The site on CutA, the divalent-cation tolerance protein of Archaeoglobus fulgidus, poses a mixed chemical problem. Its strands carry acidic, basic and aromatic side chains, and nearby loops offer backbone groups, so a binder must cover nonpolar surface while finding partners for the polar atoms it buries. The binder here is a 123-residue nanobody. All structures and outcomes are computed predictions, not measurements.

Target sequence: MHNFIYITAPSLEEAERIAKRLLEKKLAACVNIFPIKSFFWWEGKIEAATEFAMIVKTRSEKFAEVRDEVKAMHSYTTPCICAIPIERGLKEFLDWIDETVE

Starting nanobody: DVQLVESGGGLVQPGGSLRLSCVASGFTFGDNYMGWVRQAPGKGLEWVSDINIDGDTRYADSVKGRFAISRDNAKNTLYLQMNRLKPEDTAVYYCARHSPGPHEPKNLALAIAGQGTQVTVSS

Folding the sequences together gives this model.
């Protein structure tokens, strides 16, 4: 089975560094990176941040290795690292993930 | 790329004042918590002050009442007014970008990006 793994990062530079490491280790087949604006609660107020979101495309069994690699590289104390199951996908795309990820 | 350029440091006598500036680029300045971190000779990084998106400020006990942080979002610039300076305020001062809570950096070195500006308080 396959997952998207949703990750947020404080900068493009950090997101790219993480993405390249995951690809180099064959823990991911592809990583999308895009800018986001985040709003979140902290100490009774809504705070804001400029961030970058990442979608990591991989096999479901790779979550723990991706999580541990990302957590080690990530500058946040408590980073967002969440698996989103791919219920269905284009067969050729999913097969490519299986061929690419070790 | 995030860029933070600090300036305004110098040599000053005890009791004097300095105003530090930090010009930021590579991110939406007004949507970020900004702050000052300093490193005294032979010491680690120490948090000094921060200011949130609404202008609410916090200070380390060692500088409270003497330092004032402010921001000008139109100029992407962060300021630190330092009054009644003491020899123990001698340090390299760095501008920092961070977020509170789960987004707080693991250590202060991860929040800085510039070369810093030297403040020396000496009689």
């Amino acid at each position: 089975m396959h997952n998207f793994i949703y990750i947020t990062a404080p900068s493009l530079e950090e997101a790219e560094r993480i993405a390249k490491r995951l690809l180099e280790k064959k823990l991911a087949a592809c990583v999308n990176i895009f800018p986001i604006k985040s709003f979140f609660w902290w100490e009774g107020k809504i705070e804001a941040a400029t961030e970058f979101a990442m979608i990591v495309k991989t096999r479901s069994e790779k979550f723990a290795e991706v999580r541990d690699e990302v957590k080690a590289m990530h500058s946040y104390t408590t980073p967002c690292i969440c698996a989103i199951p791919i219920e269905r996908g284009l067969k050729e795309f999913l097969d490519w993930i299986d061929e690419t990820v070790e | 790329d995030v860029q933070l350029v600090e300036s305004g440091g110098g040599l000053v006598q005890p009791g004097g004042s300095l105003r530090l500036s930090c010009v930021a680029s590579g991110f939406t300045f007004g949507d970020n918590y900004m702050g000052w971190v300093r490193q005294a000779p032979g010491k680690g990084l120490e948090w000094v002050s921060d200011i949130n998106i609404d202008g609410d400020t916090r200070y380390a006990d060692s500088v409270k009442g003497r330092f004032a942080i402010s921001r000008d979002n139109a100029k992407n610039t962060l300021y630190l007014q330092m009054n009644r300076l003491k020899p123990e305020d001698t340090a390299v001062y760095y501008c920092a970008r961070h977020s509170p809570g789960p987004h707080e950096p693991k250590n202060l070195a991860l929040a800085i990006a510039g070369q810093g500006t030297q403040v020396t308080v000496s009689s």

Numbering is sequential along each chain, without an antibody scheme. Residues belong to the binder unless labelled as the target's. The starting nanobody is the first lead.

## Design 1

The edit is D to E at position 31, where aspartate forms a salt bridge with target K37. Against the current lead, predicted binding is a tie, and aspartate stays. Glutamate preserves the charge, but its placement is too uncertain to show whether the bridge survives.

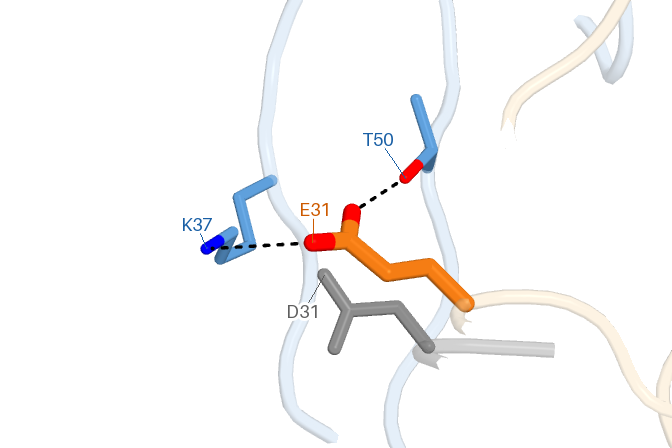
D to E at position 31 near target K37 and T50, with the old side chain gray, the new orange and target residues blue. These views use one predicted model apiece and draw its polar contacts as dashes; the text follows the consensus of the predictions, so the two can differ.

## Design 2

H to R at position 103 accompanies P to Y at position 105. H103 rests against target F40 and Y76, while P105 grazes target S75 and T77. The variant is predicted to bind worse and is dropped. No reliable geometry emerges, and neither edit can be blamed individually.

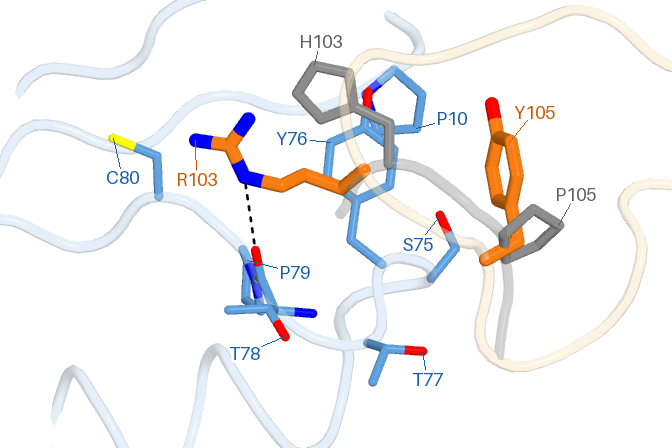
H to R at position 103 and P to Y at position 105, with target P10 and S75 through C80.

## Design 3

P to S at position 105 replaces the proline that brushes target S75 and T77. The variant is computed to bind less strongly than the current lead. Its contacts are unresolved; proline may matter more for restraining the loop than for touching the target.

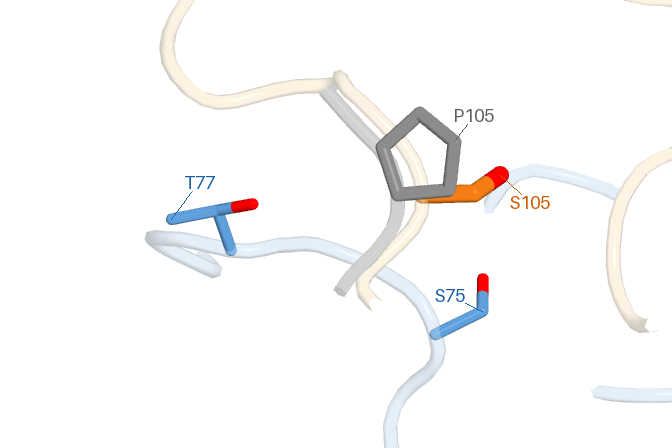
P to S at position 105, with target S75 and T77.

## Design 4

P to Y at position 105 joins L to E at position 110. Both original residues touch target S75, the proline only lightly. The pair is expected to leave the complex about as strong, and is not adopted. Y105 lies against target P10 and S75, and E110 maintains the leucine's contact. D31 gains hydrogen bonds to target T50, while P102 and E104 lose bonding to target T77, so gains and losses may cancel.

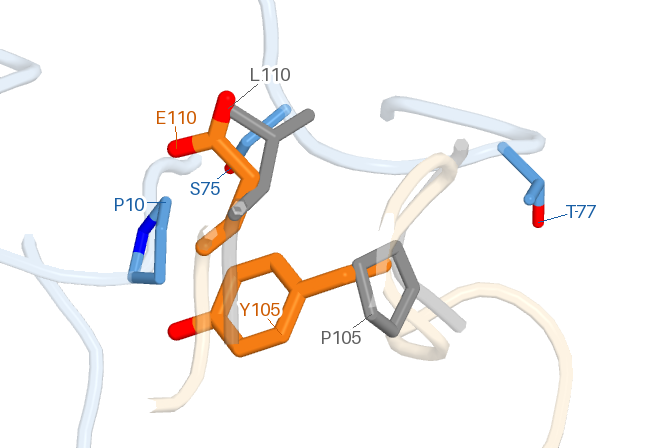
P to Y at position 105 and L to E at position 110, with target P10, S75 and T77.

## Design 5

The edits are N to H at position 52 and K to I at position 106. N52 skims target E47; K106 hydrogen-bonds to the backbone of target K71, H74 and S75. The variant is predicted to associate less readily than the current lead. Neither replacement is placed reliably. Isoleucine's inability to donate side-chain hydrogen bonds is a plausible cause, though not an isolated one.

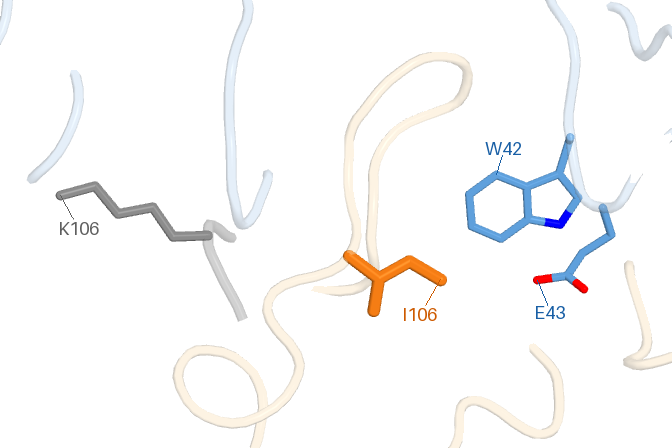
K to I at position 106, with target W42 and E43 and the old binder overlaid on the new pose.

## Design 6

P to Q at position 102 alters a residue that meets target T78 and pairs its backbone with target T77 and T78. With glutamine in place, predicted affinity is lower. The new arrangement is uncertain, but proline may help hold the backbone ready for pairing.

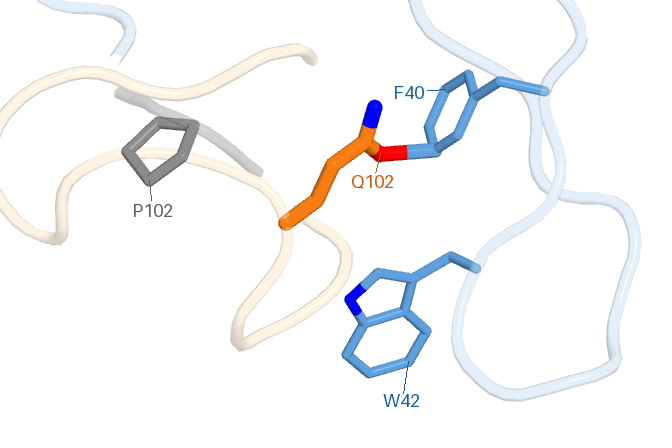
P to Q at position 102, with target F40 and W42 and the old binder overlaid on the new pose.

## Design 7

P to G at position 100 removes a ring lying against target F40 and W42. In predicted binding, the advantage goes to the current lead. No dependable structure results, but glycine probably sacrifices both nonpolar contact and loop stiffness.

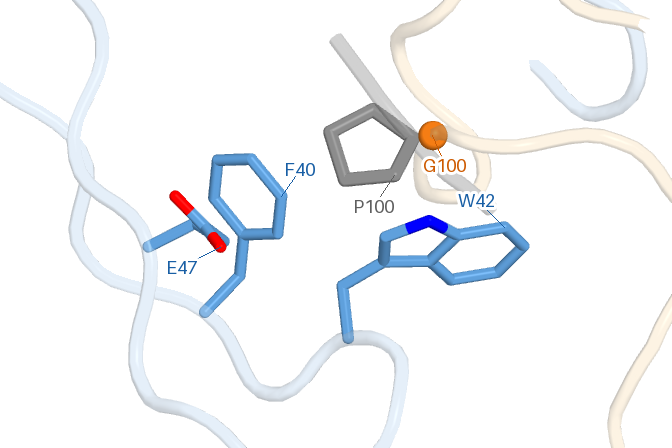
P to G at position 100, with target F40, W42 and E47.

## Design 8

G to Y at position 101 enlarges a residue in faint contact with target W42 and T77. The variant is discarded, with weaker modelled binding. Tyrosine's location is unclear; the loop may need glycine's small size or unusual backbone angles.

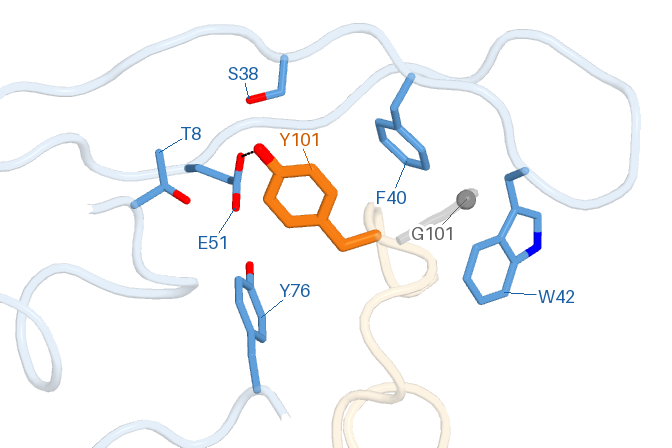
G to Y at position 101, with target F40, W42 and Y76 among the residues drawn and the old binder overlaid on the new pose.

## Design 9

H to R at position 103 comes with E to R at position 104. H103 contacts target F40 and Y76, and E104 binds target T77 through its backbone. The variant is predicted to bind more strongly than the current lead, and both edits are carried forward.

R103 keeps the aromatic contacts and adds a salt bridge to target E51. R104 preserves the backbone bonds, and N32 gains a hydrogen bond to target T50. Arginine's long chain and charged tip plausibly suit an aromatic patch beside an acid, although the benefit cannot be assigned to either edit alone.

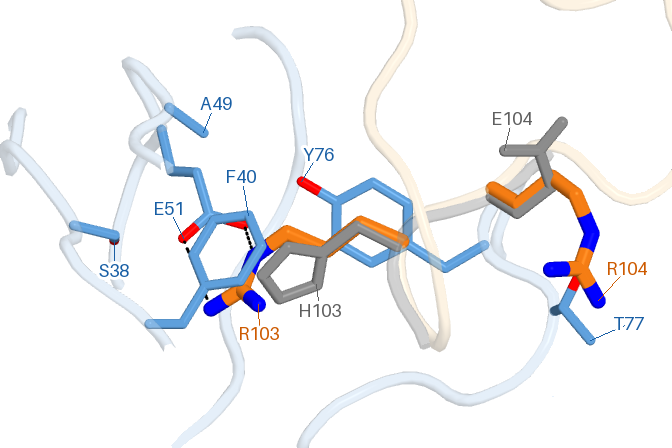
H to R at position 103 and E to R at position 104, with target F40, E51, Y76 and T77.

## Design 10

D to Q at position 31 is paired with N to R at position 52. In the current lead, D31 forms a salt bridge with target K37 and N52 hydrogen-bonds to target E47. The edits are expected to weaken the complex.

Q31 merely brushes target A48 and A49. R52 bridges to target E43 and E47 but approaches the positive target K45, whose salt bridge with D56 disappears. Hydrogen bonds from N32 and R97 also go. These losses apparently outweigh the new bridges and added contacts with target E47.

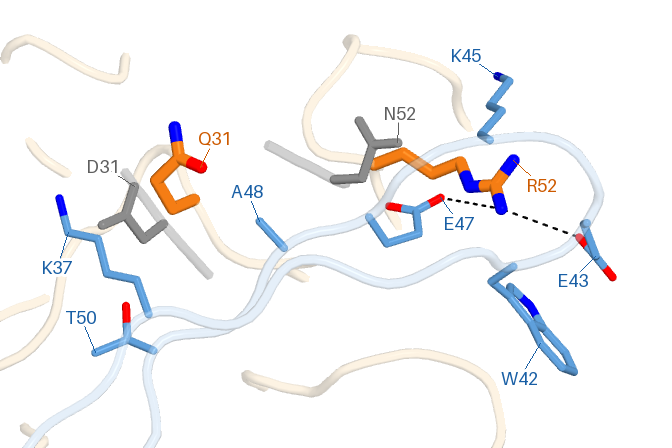
D to Q at position 31 and N to R at position 52, with target K37, E43, K45 and E47.

## Design 11

P to Y at position 102 replaces a proline that now touches target W42 as well as T78, with its backbone pairing intact. The variant is predicted to associate far less readily than the current lead. Its contacts cannot be assigned; added bulk and lost rigidity are both possible causes.

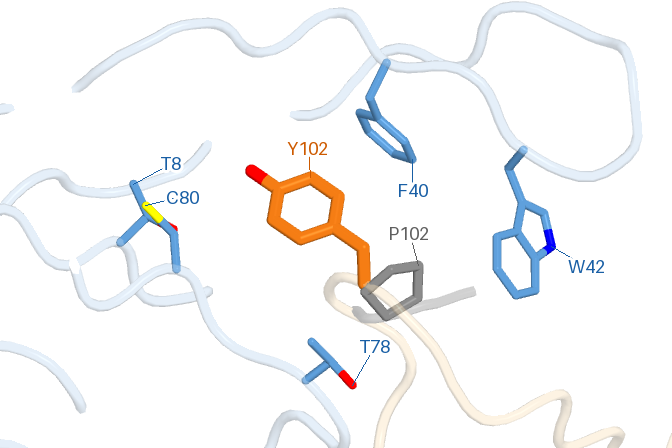
P to Y at position 102, with target F40, W42 and T78.

## Design 12

P to N at position 105 changes the residue lightly touching target S75 and T77. Once asparagine is present, computed affinity is much lower. It has no trustworthy placement, and such slight original contacts do not explain the loss, again suggesting a role in loop shape.

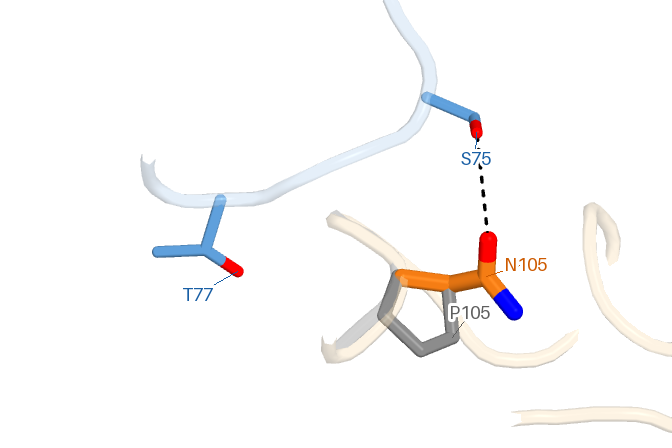
P to N at position 105, with target S75 and T77.

## Design 13

P to E at position 102 puts an acid where proline meets target W42, T77 and T78. Predicted binding favors the current lead by a wide margin. The geometry is unsettled, but losing the ring may loosen the loop, and burying a charge could add to the cost.

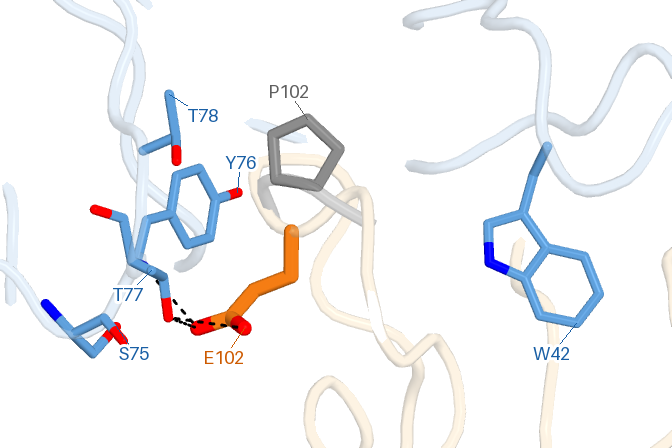
P to E at position 102, with target W42 and S75 through T78.

## Design 14

L to E at position 110, this time alone, replaces the leucine against target S75. The variant is predicted to bind better and becomes the current lead. E110 retains that contact, and N32 gains a hydrogen bond to the backbone of target T50. E110 also lies near the like-charged target E14, so its own contacts do not explain the gain.

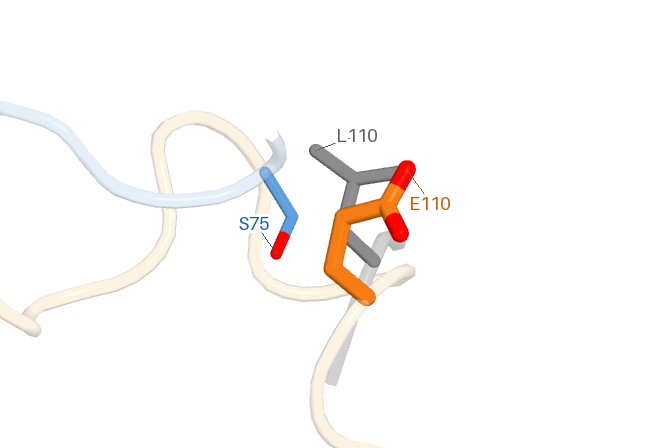
L to E at position 110, with target S75.

## Design 15

D to E at position 31 accompanies P to L at position 102. D31 engages target K37 and the backbone of target A49; P102 pairs with target T77 and T78. The variant is modelled to bind less strongly than the current lead.

L102 keeps proline's contacts, and E31 keeps the salt bridge while its backbone bond shifts to target T50. Despite some gains elsewhere, N32 and R97 lose their bonds to that target residue's backbone, which may account for the decline. The two edits' effects are not separated.

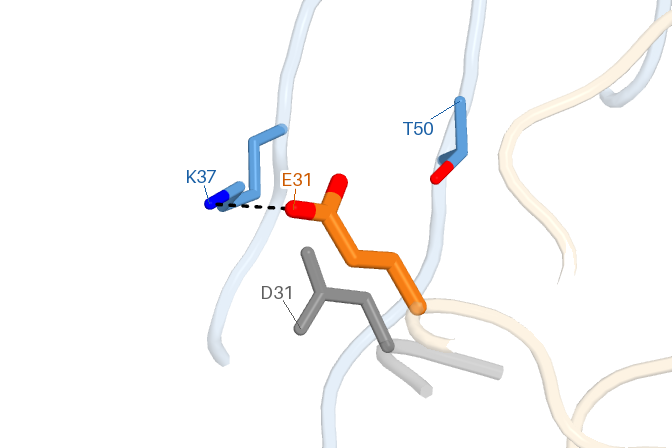
D to E at position 31, with target K37 and T50.

## Design 16

Y to R at position 33 replaces a ring resting on target E47. The edit is expected to strengthen the complex and is kept. R33 forms a salt bridge with target E47, which loses contact with N52 but gains P100, while N32 settles against target A49. A complementary charge probably suits this acid better than an aromatic ring does.

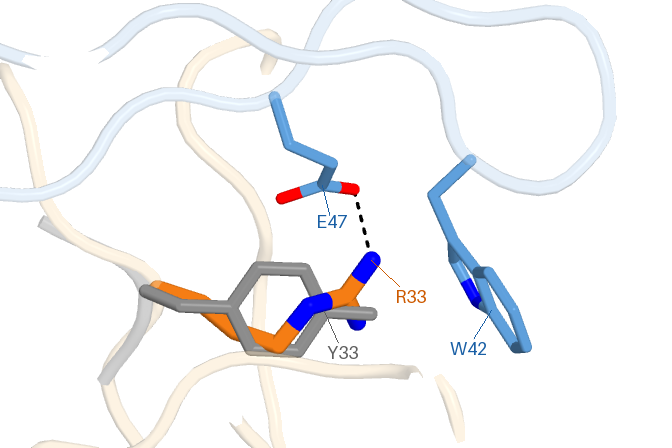
Y to R at position 33, with target W42 and E47.

## What the predictions favor

Design 16 is the best overall, carrying R33, R103, R104 and E110. Its predicted binding is far better than the starting nanobody's, and its interface is modelled with moderate confidence.

Final nanobody: DVQLVESGGGLVQPGGSLRLSCVASGFTFGDNRMGWVRQAPGKGLEWVSDINIDGDTRYADSVKGRFAISRDNAKNTLYLQMNRLKPEDTAVYYCARHSPGPRRPKNLAEAIAGQGTQVTVSS

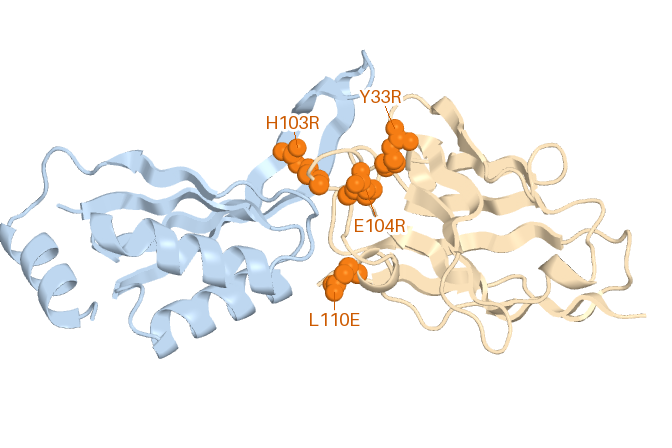
The final complex, with the target pale blue, the binder pale orange and side chains that differ from the start as orange spheres.

Along the target's strands, the predictions favor complementary charges: D31 for target K37, D56 for target K45, R33 for target E47 and R103 for target E51. Support for R103 comes only in combination with R104. Glutamate is preferred to leucine at position 110, for unclear reasons.

In the long binding loop, they favor P100 against target F40 and W42, a small G101, and prolines at positions 102 and 105. Positions 102 and 104 pair their backbones with the target loop around T77, and K106 supplies hydrogen bonds to the neighboring target backbone. The changes to avoid are replacing these prolines or the glycine and, on the weaker evidence of paired edits, removing the charge at position 31 or 106 or placing arginine at position 52 beside target K45.